# Designing a minibinder for FdhD

How can a small protein grip an exposed β-strand whose surroundings are partly oily and partly charged? Backbone hydrogen bonds can pair one strand with another, but the side chains must also suit nearby arginines, acidic groups and hydrophobic surfaces. This site belongs to protein FdhD from Methanomicrobia, and the sequence may cover just one domain. All complexes here are computer models, and all binding outcomes are predicted from them rather than measured.

Target: MSGCGGNSSFLDETKLPQIKSNLKIHTNDLLRGVKSILDSDLHRATGGVHIVGLLNTTGKICIVEDIGRHNALDKAIGYGLKRDVSFNETFIACTGRISSEIALKCAAANIPIIASKGATTSLAINIAEKTGLCIVAFVRGRRLNIYTNPERVADQD

Starting binder, 63 residues: QRNYLIRYYKNGRLQYFVVNGKTIPAPPPPPPGSSEEEEYEAEDAAADELMAKYFYDDEDDDD

Co-folded model of the target and the binder:
């Protein structure tokens, strides 16, 4: 057994962060958010990097890229911290797979919604259910899949 | 304008679609033992049918 802090290889559900947010975002804002990061000149020019956008209802706060999707997310969160962003009123748009580690980072940062062009994993879904994260995946064209906490997404009036 | 389709999942299983403000029940699940890819393809085909039914105009496809 491990006696040192943070060495466990499994998740302790009683220690998961709990997102505190009343954000409700329209489906079209999610679609536009993901489309905007796919249209970035850098993604088009280089291909194969992971792109993460931190957005709110008024638009993009930042767009970052990295060959590692976790590093790209860390950069976006870091940018928001330096700018005193209210993360509970933001969402992440990204190109990479939503892994359990990505879901946990969003929840720890108090970001209530992540939307990706890519897939998600069953472990990420489990974490999202327990933390209050809304996972949106397979975003393409005018389609998307909502896996958890769908109340954070409004159907457009 | 509600010119999009949403698939809603619970516990990893498709529950329903929302398209053009209407809630459409998911098709019957495939038989037990079906692969994840077979399930995804069936769900995607159902979504394609609904998109065609409710949206004739060209979709912007930026890929």
């Amino acid at each position: 057994m491990s006696g040192c802090g943070g060495n466990s290889s499994f998740l302790d559900e009683t220690k998961l962060p709990q997102i505190k947010s009343n954000l409700k975002i329209h489906t079209n804002d999610l679609l536009r958010g993901v489309k905007s990061i796919l249209d970035s000149d850098l993604h088009r020019a280089t291909g194969g990097v992971h792109i993460v956008g931190l957005l709110n209802t008024t638009g993009k706060i930042c767009i970052v890229e990295d060959i590692g999707r976790h590093n790209a997310l860390d950069k976006a969160i870091g940018y928001g911290l330096k700018r005193d962003v209210s993360f509970n009123e933001t969402f992440i748009a990204c190109t990479g797979r939503i892994s359990s580690e990505i879901a946990l980072k969003c929840a720890a940062a108090n970001i209530p919604i992540i939307a990706s062009k890519g897939a998600t994993t069953s472990l990420a879904i489990n974490i999202a259910e327990k933390t209050g994260l809304c996972i949106v995946a397979f975003v393409r064209g005018r389609r998307l899949n909502i896996y958890t906490n769908p109340e954070r997404v409004a159907d457009q009036d | 304008q509600r010119n999009y389709l949403i698939r809603y999942y619970k516990n990893g299983r498709l529950q329903y679609f929302v398209v053009n403000g209407k809630t459409i029940p998911a098709p019957p699940p495939p038989p037990p033992g079906s692969s994840e890819e077979e399930e995804y393809e069936a769900e995607d085909a159902a979504a394609d049918e609904l998109m065609a039914k409710y949206f004739y105009d060209d979709e912007d496809d930026d890929d």

The binder's first strand pairs with target R142, L144 and I146, while D44 and D48 on its helix form salt bridges to target arginines. Each candidate edits the current lead, initially this starting design. Edits always refer to the binder.

## Y4F/Y9R/V18Y/D62H

Loop residue Y4 rests against target T27, N28, L31 and R142. On the strands, Y9 lies on target N145 and Y147, and V18 on target D155. D62 has no lasting contact. Do these edits favour binding or disfavour it?

Prediction: They strongly disfavour it. No reliable complex emerges. Three contact residues change together, so none can be singled out.

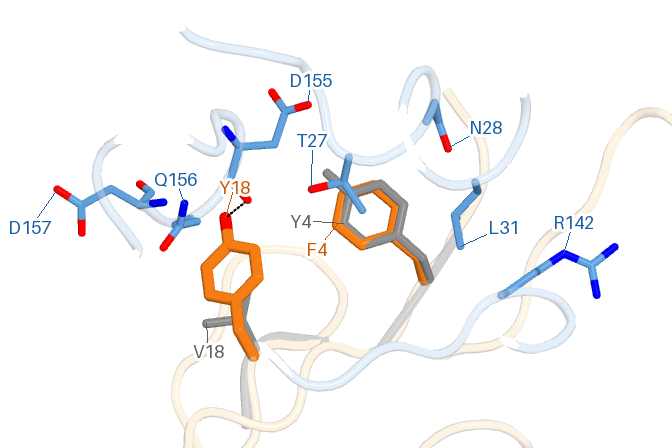
Y4F and V18Y with target T27, N28, L31, R142 and D155, showing old side chains in gray, new ones in orange and target residues in blue. These views use one predicted model apiece and draw its polar contacts as dashes; the description keeps to bonds found in a majority of the models.

## N11D/E59F

Loop residue N11 grazes target E129, and E59 is free of the target. May I ask whether these edits reduce the binder's hold?

Prediction: No, the hold is essentially unaffected. D11 puts a negative charge near target E129, and F59 finds no partner. Binder Y40 gains packing on target F138 as binder M51 leaves target R143. Any repulsion seems small or offset.

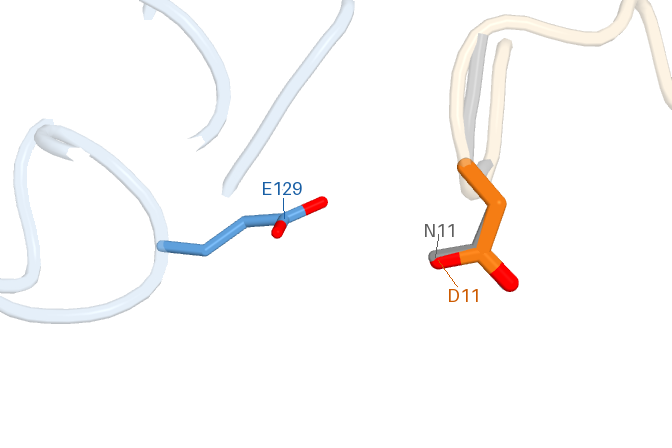
N11D with target E129.

## R2D/Y4Q/Y40F/D63F

Y4 spans four target residues. R2 brushes target D157, helical Y40 skims target F138 and R140, and D63 has no steady partner. Determine whether this candidate retains, exceeds or falls short of the current lead's binding.

Prediction: It falls far short. Q4 hydrogen-bonds to target T27 and N28 but loses target R142. D2 and F63 make no lasting contact, and F40 settles on target F138. The new bonds may be poor compensation for a broad aromatic ring.

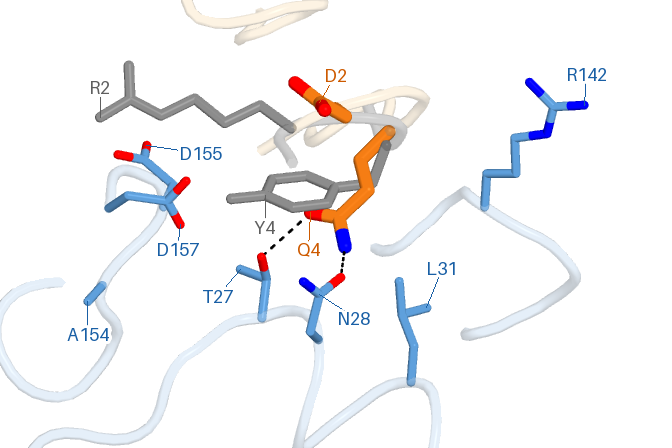
Y4Q and R2D with target T27, N28, L31, R142 and D157.

## L5A/R7Y/D48N/D63N

L5 and R7 pair with the target strand through their backbones, with R7 near the like charges of target R140 and R143. D48 salt-bridges target R143, and D63 is unengaged. Does this candidate retain less affinity than the current lead?

Prediction: Yes, much less, and its placement is uncertain. Trimming the leucine or neutralising the aspartate could outweigh any relief from removing the arginine.

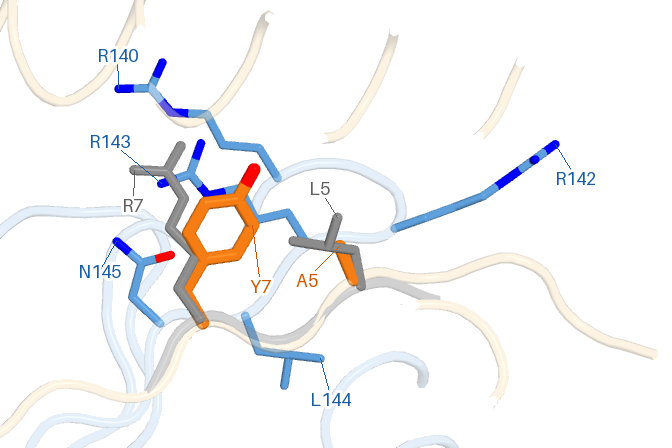
R7Y and L5A with target R140, R142, R143, L144 and N145.

## Y4H/Y40Q/A47Q/D48Y

Y4 sits against the target's T27–L31 helix. On the binder's helix, Y40 skims target F138 and R140, A47 brushes target R143, and D48 pairs with that arginine. Is binding favoured or disfavoured?

Prediction: It is heavily disfavoured, with no dependable pose. A smaller, more polar ring at position 4 and the missing charge at 48 are both plausible causes.

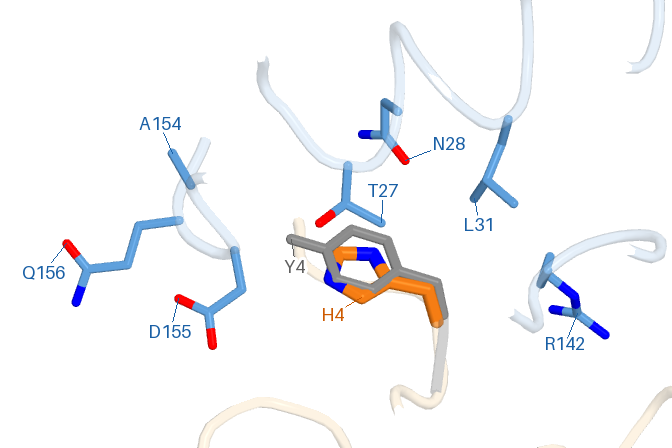
Y4H with target T27, N28, L31 and R142.

## Q1S/Y4D/N11H/Y40M

Q1 has no steady contact, Y4 covers the target helix, N11 grazes target E129, and Y40 lightly meets target F138 and R140. Might these edits loosen the hold?

Prediction: Yes, greatly. S1 brushes target D157, H11 hydrogen-bonds to target E129, and M40 rests on target F138. D4 reaches only target T27 and L31, and binder D44 loses both its salt bridges. The lost packing and charge pairing probably outweigh the gains.

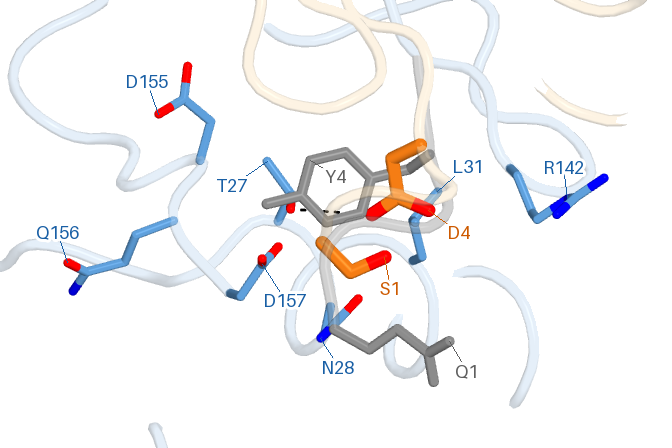
Y4D and Q1S with target T27, N28, L31, R142 and D157.

## Q1E/L5R/M51I/D63E

L5 pairs with target R142 and L144, and helical M51 leans on target R143. Neither terminal residue has a steady partner. Does this candidate match, exceed or fall short of the current lead's binding?

Prediction: It falls well short, and no trustworthy complex forms. R5 would add positive charge beside two target arginines, a possible source of repulsion.

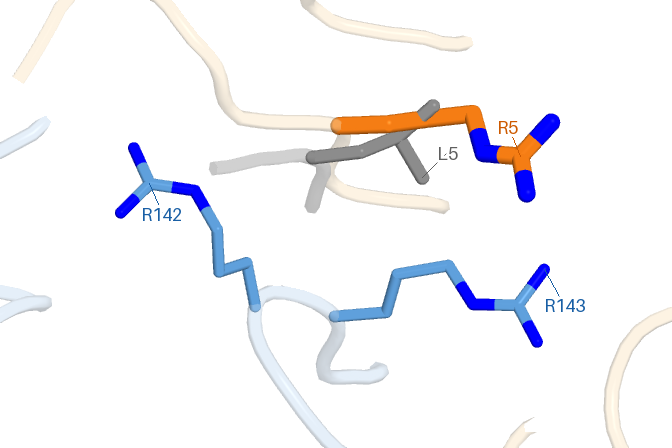
L5R with target R142 and R143.

## Q1S/D57P

Q1 and D57 both lie in loops, without lasting target contacts. Does this candidate have less affinity than the current lead?

Prediction: No, it has more. The backbone of S1 hydrogen-bonds to target N28 and D157, while P57 stays unengaged. Serine may let the terminus settle, and proline may stiffen the tail, but their shares are unknown. Both edits carry forward into the current lead.

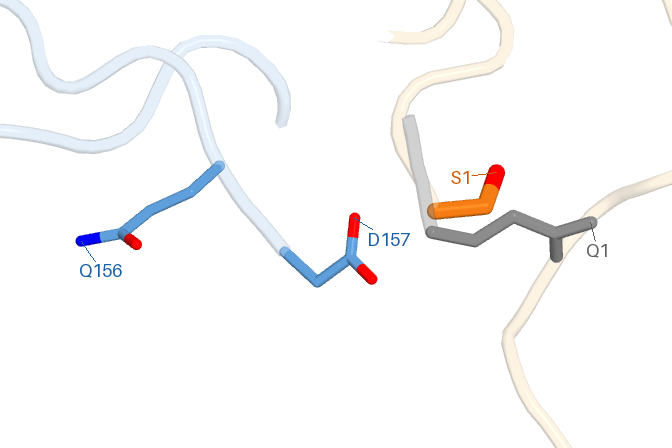
Q1S with target Q156 and D157.

## R7Q/Y8V/N11H/F55M

On the pairing strand, R7 lies near target R140 and R143, and Y8 covers target I146 and P150. In the loops, N11 grazes target E129 and F55 rests on target R142. Do these edits favour binding or disfavour it?

Prediction: They favour it. Q7 keeps the strand pairing and hydrogen-bonds to target R143, plausibly turning repulsion into attraction. V8 keeps target P150, H11 bonds to target E129, and M55 stays on target R142. Binder R2 and L5 gain packing on target D155 and R143, respectively. No edit is isolated, and all four join the current lead.

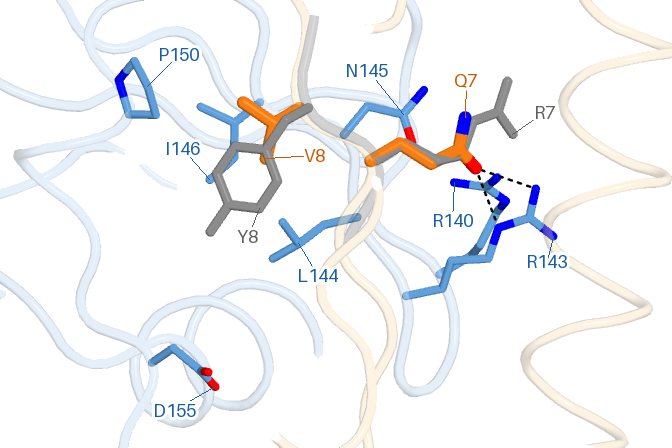
R7Q and Y8V with target R140, R143, N145, I146 and P150.

## Y4M/L5K/V8E/Y56H

In the current lead, Y4 also hydrogen-bonds to target D155 and the backbone of target Q156. L5 rests on target R143, V8 on target P150, and the backbone of Y56 bonds to target R142. May I ask whether these edits weaken the hold?

Prediction: Yes, severely, leaving no reliable pose. Methionine cannot replace tyrosine's hydroxyl, and two nonpolar strand residues become charged. Either could be responsible.

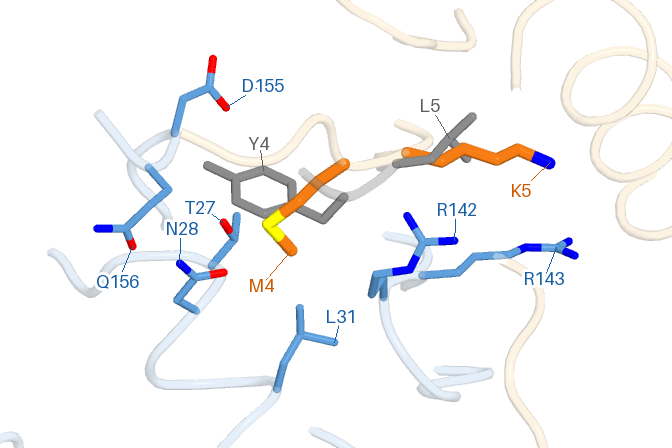
Y4M and L5K with target T27, L31, R142, R143, D155 and Q156.

## S1L/R2Q/V18S/D58K

The backbone of S1 bonds to target N28. R2 lies against target D155 and Q156, V18 against target D155, and D58 brushes target R142. Determine whether the current lead's binding is retained, exceeded or reduced.

Prediction: It is greatly reduced. L1 only skims target D157, Q2 shifts to target R142, and K58 is unengaged. S18 bonds to target D155, but binder Y4 loses its bond there. The network around the binder's N-terminus appears disrupted.

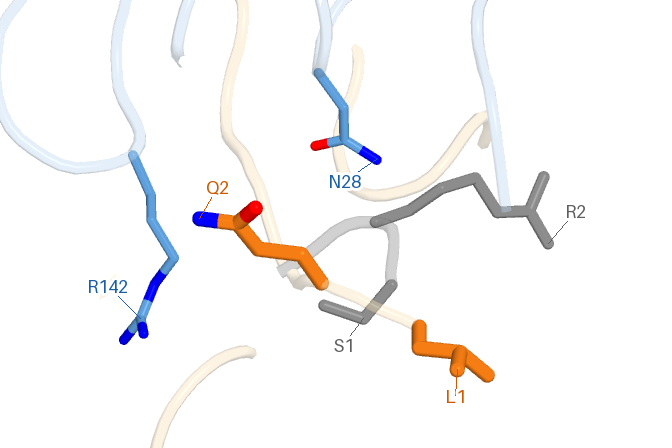
R2Q and S1L with target N28 and R142, the old binder overlaid on the new pose.

## S1Y/L5V/I6F/Y56F

Strand residue I6 nestles against target T27, L144 and I146, and L5 against target R143. The backbones of S1 and Y56 bond to target N28 and R142, respectively. Does this candidate retain less affinity than the current lead?

Prediction: Yes, far less, with no convincing complex. Phenylalanine may crowd position 6, though the other edits could matter as much.

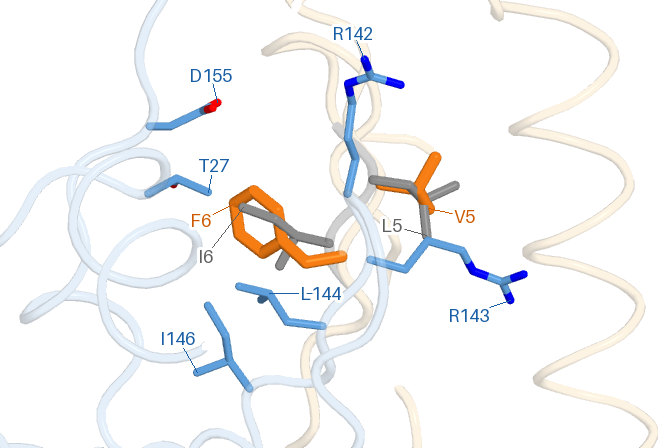
I6F and L5V with target T27, R143, L144 and I146.

## N3L/Q7E

Loop residue N3 grazes target R142, and Q7 hydrogen-bonds to target R143. Do these edits help binding or hinder it?

Prediction: They hinder it severely, and the binder cannot be placed reliably. Glutamate would seem to suit the target's arginines, so charge matching does not explain the result. L3 may share the responsibility.

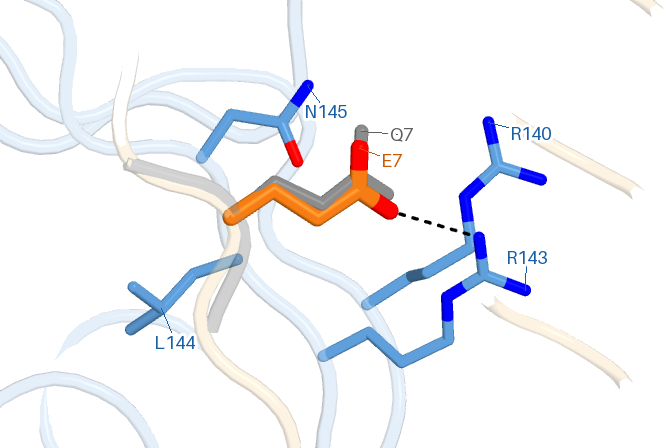
Q7E with target R140, R143, L144 and N145.

## S1N/I6Y/Y9H/D44E

S1 bonds to target N28, I6 meets target T27, L144 and I146, and Y9 covers target N145 and Y147. D44 salt-bridges target R140 and R143. Would these edits reduce the hold?

Prediction: Yes, it is reduced. N1 and E44 preserve the old interactions, and Y6 adds target D155. However, H9 loses target N145, and binder L5 and Q7 lose their packing and hydrogen bond, respectively, to target R143. The bulkier Y6 may disturb the strand's fit.

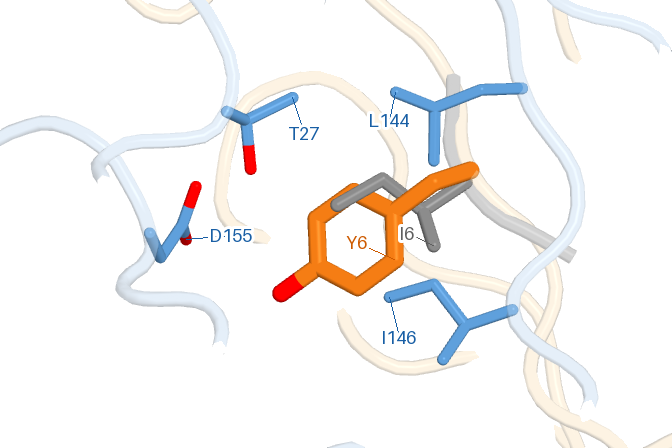
I6Y with target T27, L144, I146 and D155.

## R2P/V8L

R2 rests on target D155 and Q156, and V8 on target P150. Does this candidate equal, surpass or fall short of the current lead's binding?

Prediction: It falls far short. P2 has no lasting contact, and L8 trades target P150 for I146. Binder S1 and Y4 lose their bonds to target N28 and D155, respectively. Arginine may be helping to hold the terminus against the target's acidic tail.

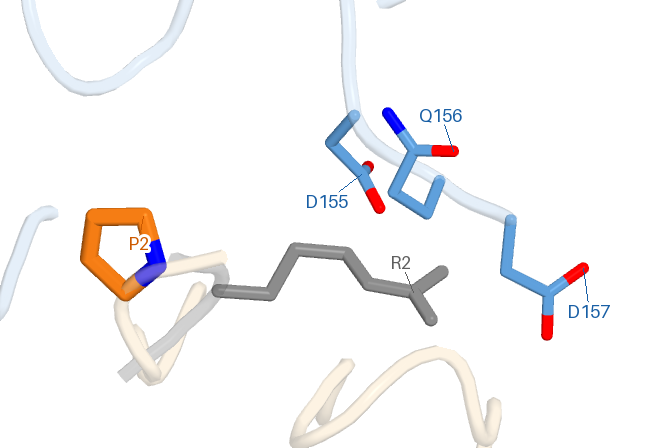
R2P with target D155, Q156 and D157.

## I6V/A46V

I6 touches target T27, L144 and I146, while helical A46 makes no steady contact. Does this candidate keep less affinity than the current lead?

Prediction: No, it keeps about the same. V6 loses target T27 but holds target L144 and I146, and V46 remains unengaged. The hydrophobic strand contacts seem sufficient here. The current lead stands.

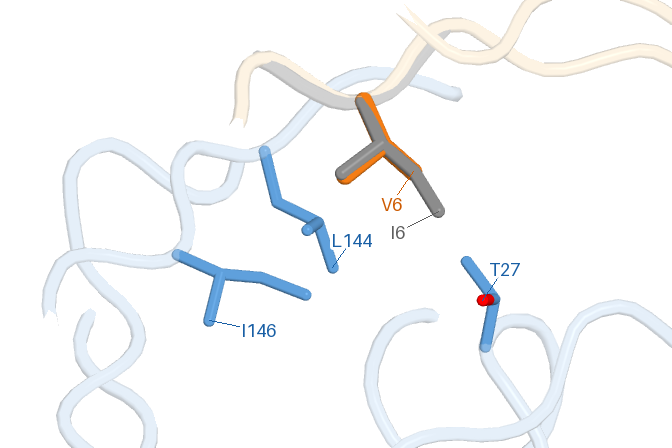
I6V with target T27, L144 and I146.

## Y9I/V18G

Y9 covers target N145 and Y147, and V18, on the second strand, meets target D155. Is binding favoured or disfavoured?

Prediction: It is strongly disfavoured, with no credible pose. Isoleucine lacks the flat aromatic face, while glycine removes a side chain and may destabilise the binder's sheet.

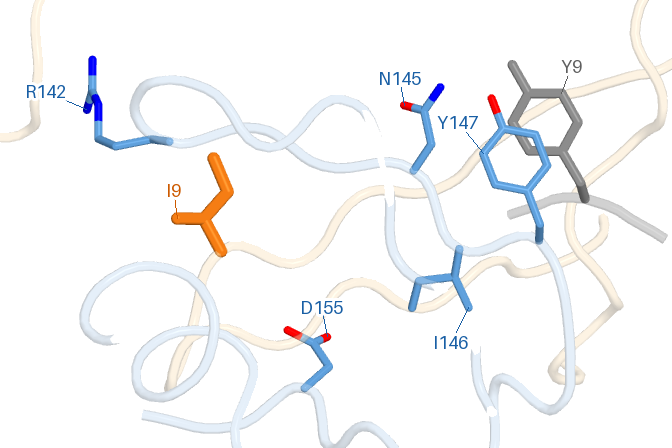
Y9I with target N145, I146 and Y147, the variant overlaid on the earlier design's pose.

## N3D/L5F/Q7E/A47S

N3 grazes target R142. Target R143 receives packing from L5, a hydrogen bond from Q7 and a light touch from A47. May I ask whether these edits loosen the hold?

Prediction: Yes, greatly. Locally the chemistry looks attractive: E7 salt-bridges target R143, S47 hydrogen-bonds to it, and D3 and F5 keep the old contacts. Yet binder R2 and Y4 lose their respective packing and bond to target D155. Binder Y4 gains a bond to target N28 as binder S1 loses one. The altered N-terminal network may cost more than the salt bridge supplies.

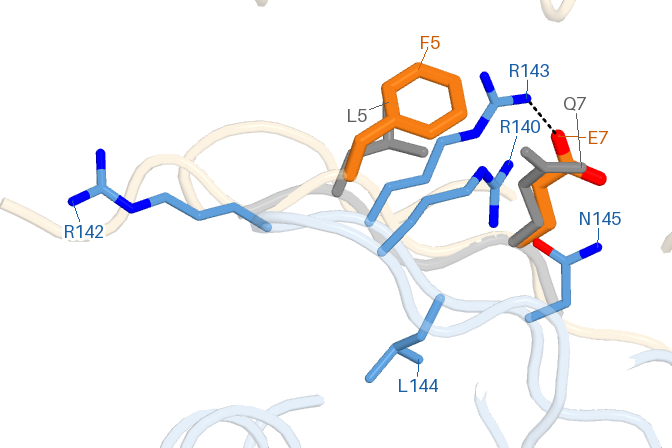
Q7E and L5F with target R140, R142, R143, L144 and N145.

## I6V/Y56P

I6 contacts target T27, L144 and I146, and the backbone of Y56 bonds to target R142. Determine whether this candidate retains, exceeds or falls short of the current lead's binding.

Prediction: It roughly retains it. V6 again holds target L144 and I146, and P56 keeps the backbone bond, suggesting that the tyrosine ring is dispensable. Binder L5 loses its packing on target R143 at little apparent cost. Neither edit is kept.

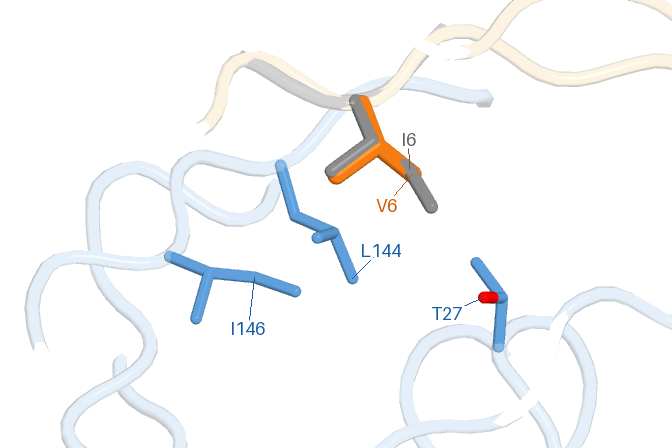
I6V with target T27, L144 and I146.

## What the site asks of a binder

The best design carries Q1S/R7Q/Y8V/N11H/F55M/D57P. It has a confidently modelled interface and is predicted to bind far better than the start.

Final binder: SRNYLIQVYKHGRLQYFVVNGKTIPAPPPPPPGSSEEEEYEAEDAAADELMAKYMYPDEDDDD

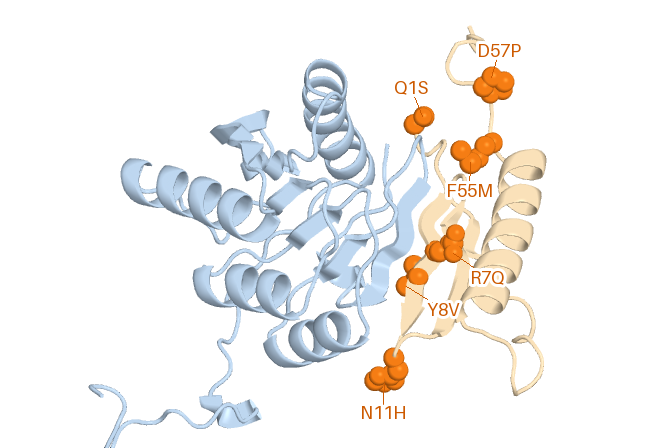
The whole final complex, with the target pale blue, the binder pale orange and side chains that differ from the start as orange spheres.

The predictions favour a binder strand, positions 5 to 9, paired with target R142, L144 and I146. Along it they favour leucine at 5, isoleucine or valine at 6, neutral glutamine at 7 beside target R143, valine at 8 against target P150, and tyrosine at 9 over target N145 and Y147.

Ahead of the strand, they favour tyrosine at 4 bridging the target's helix and D155, supported by S1 and R2. Binder H11 bonds to target E129, V18 rests on target D155, and acidic residues at 44 and 48 complement the target's arginines.

The predictions argue against replacing Y4 or L5, placing an aromatic ring at 6 or glutamate at 7, and disturbing the N-terminal contacts. Since every candidate combines edits, these preferences are inferences. In these models, a new hydrogen bond or salt bridge often fails to make up for the contacts lost around it.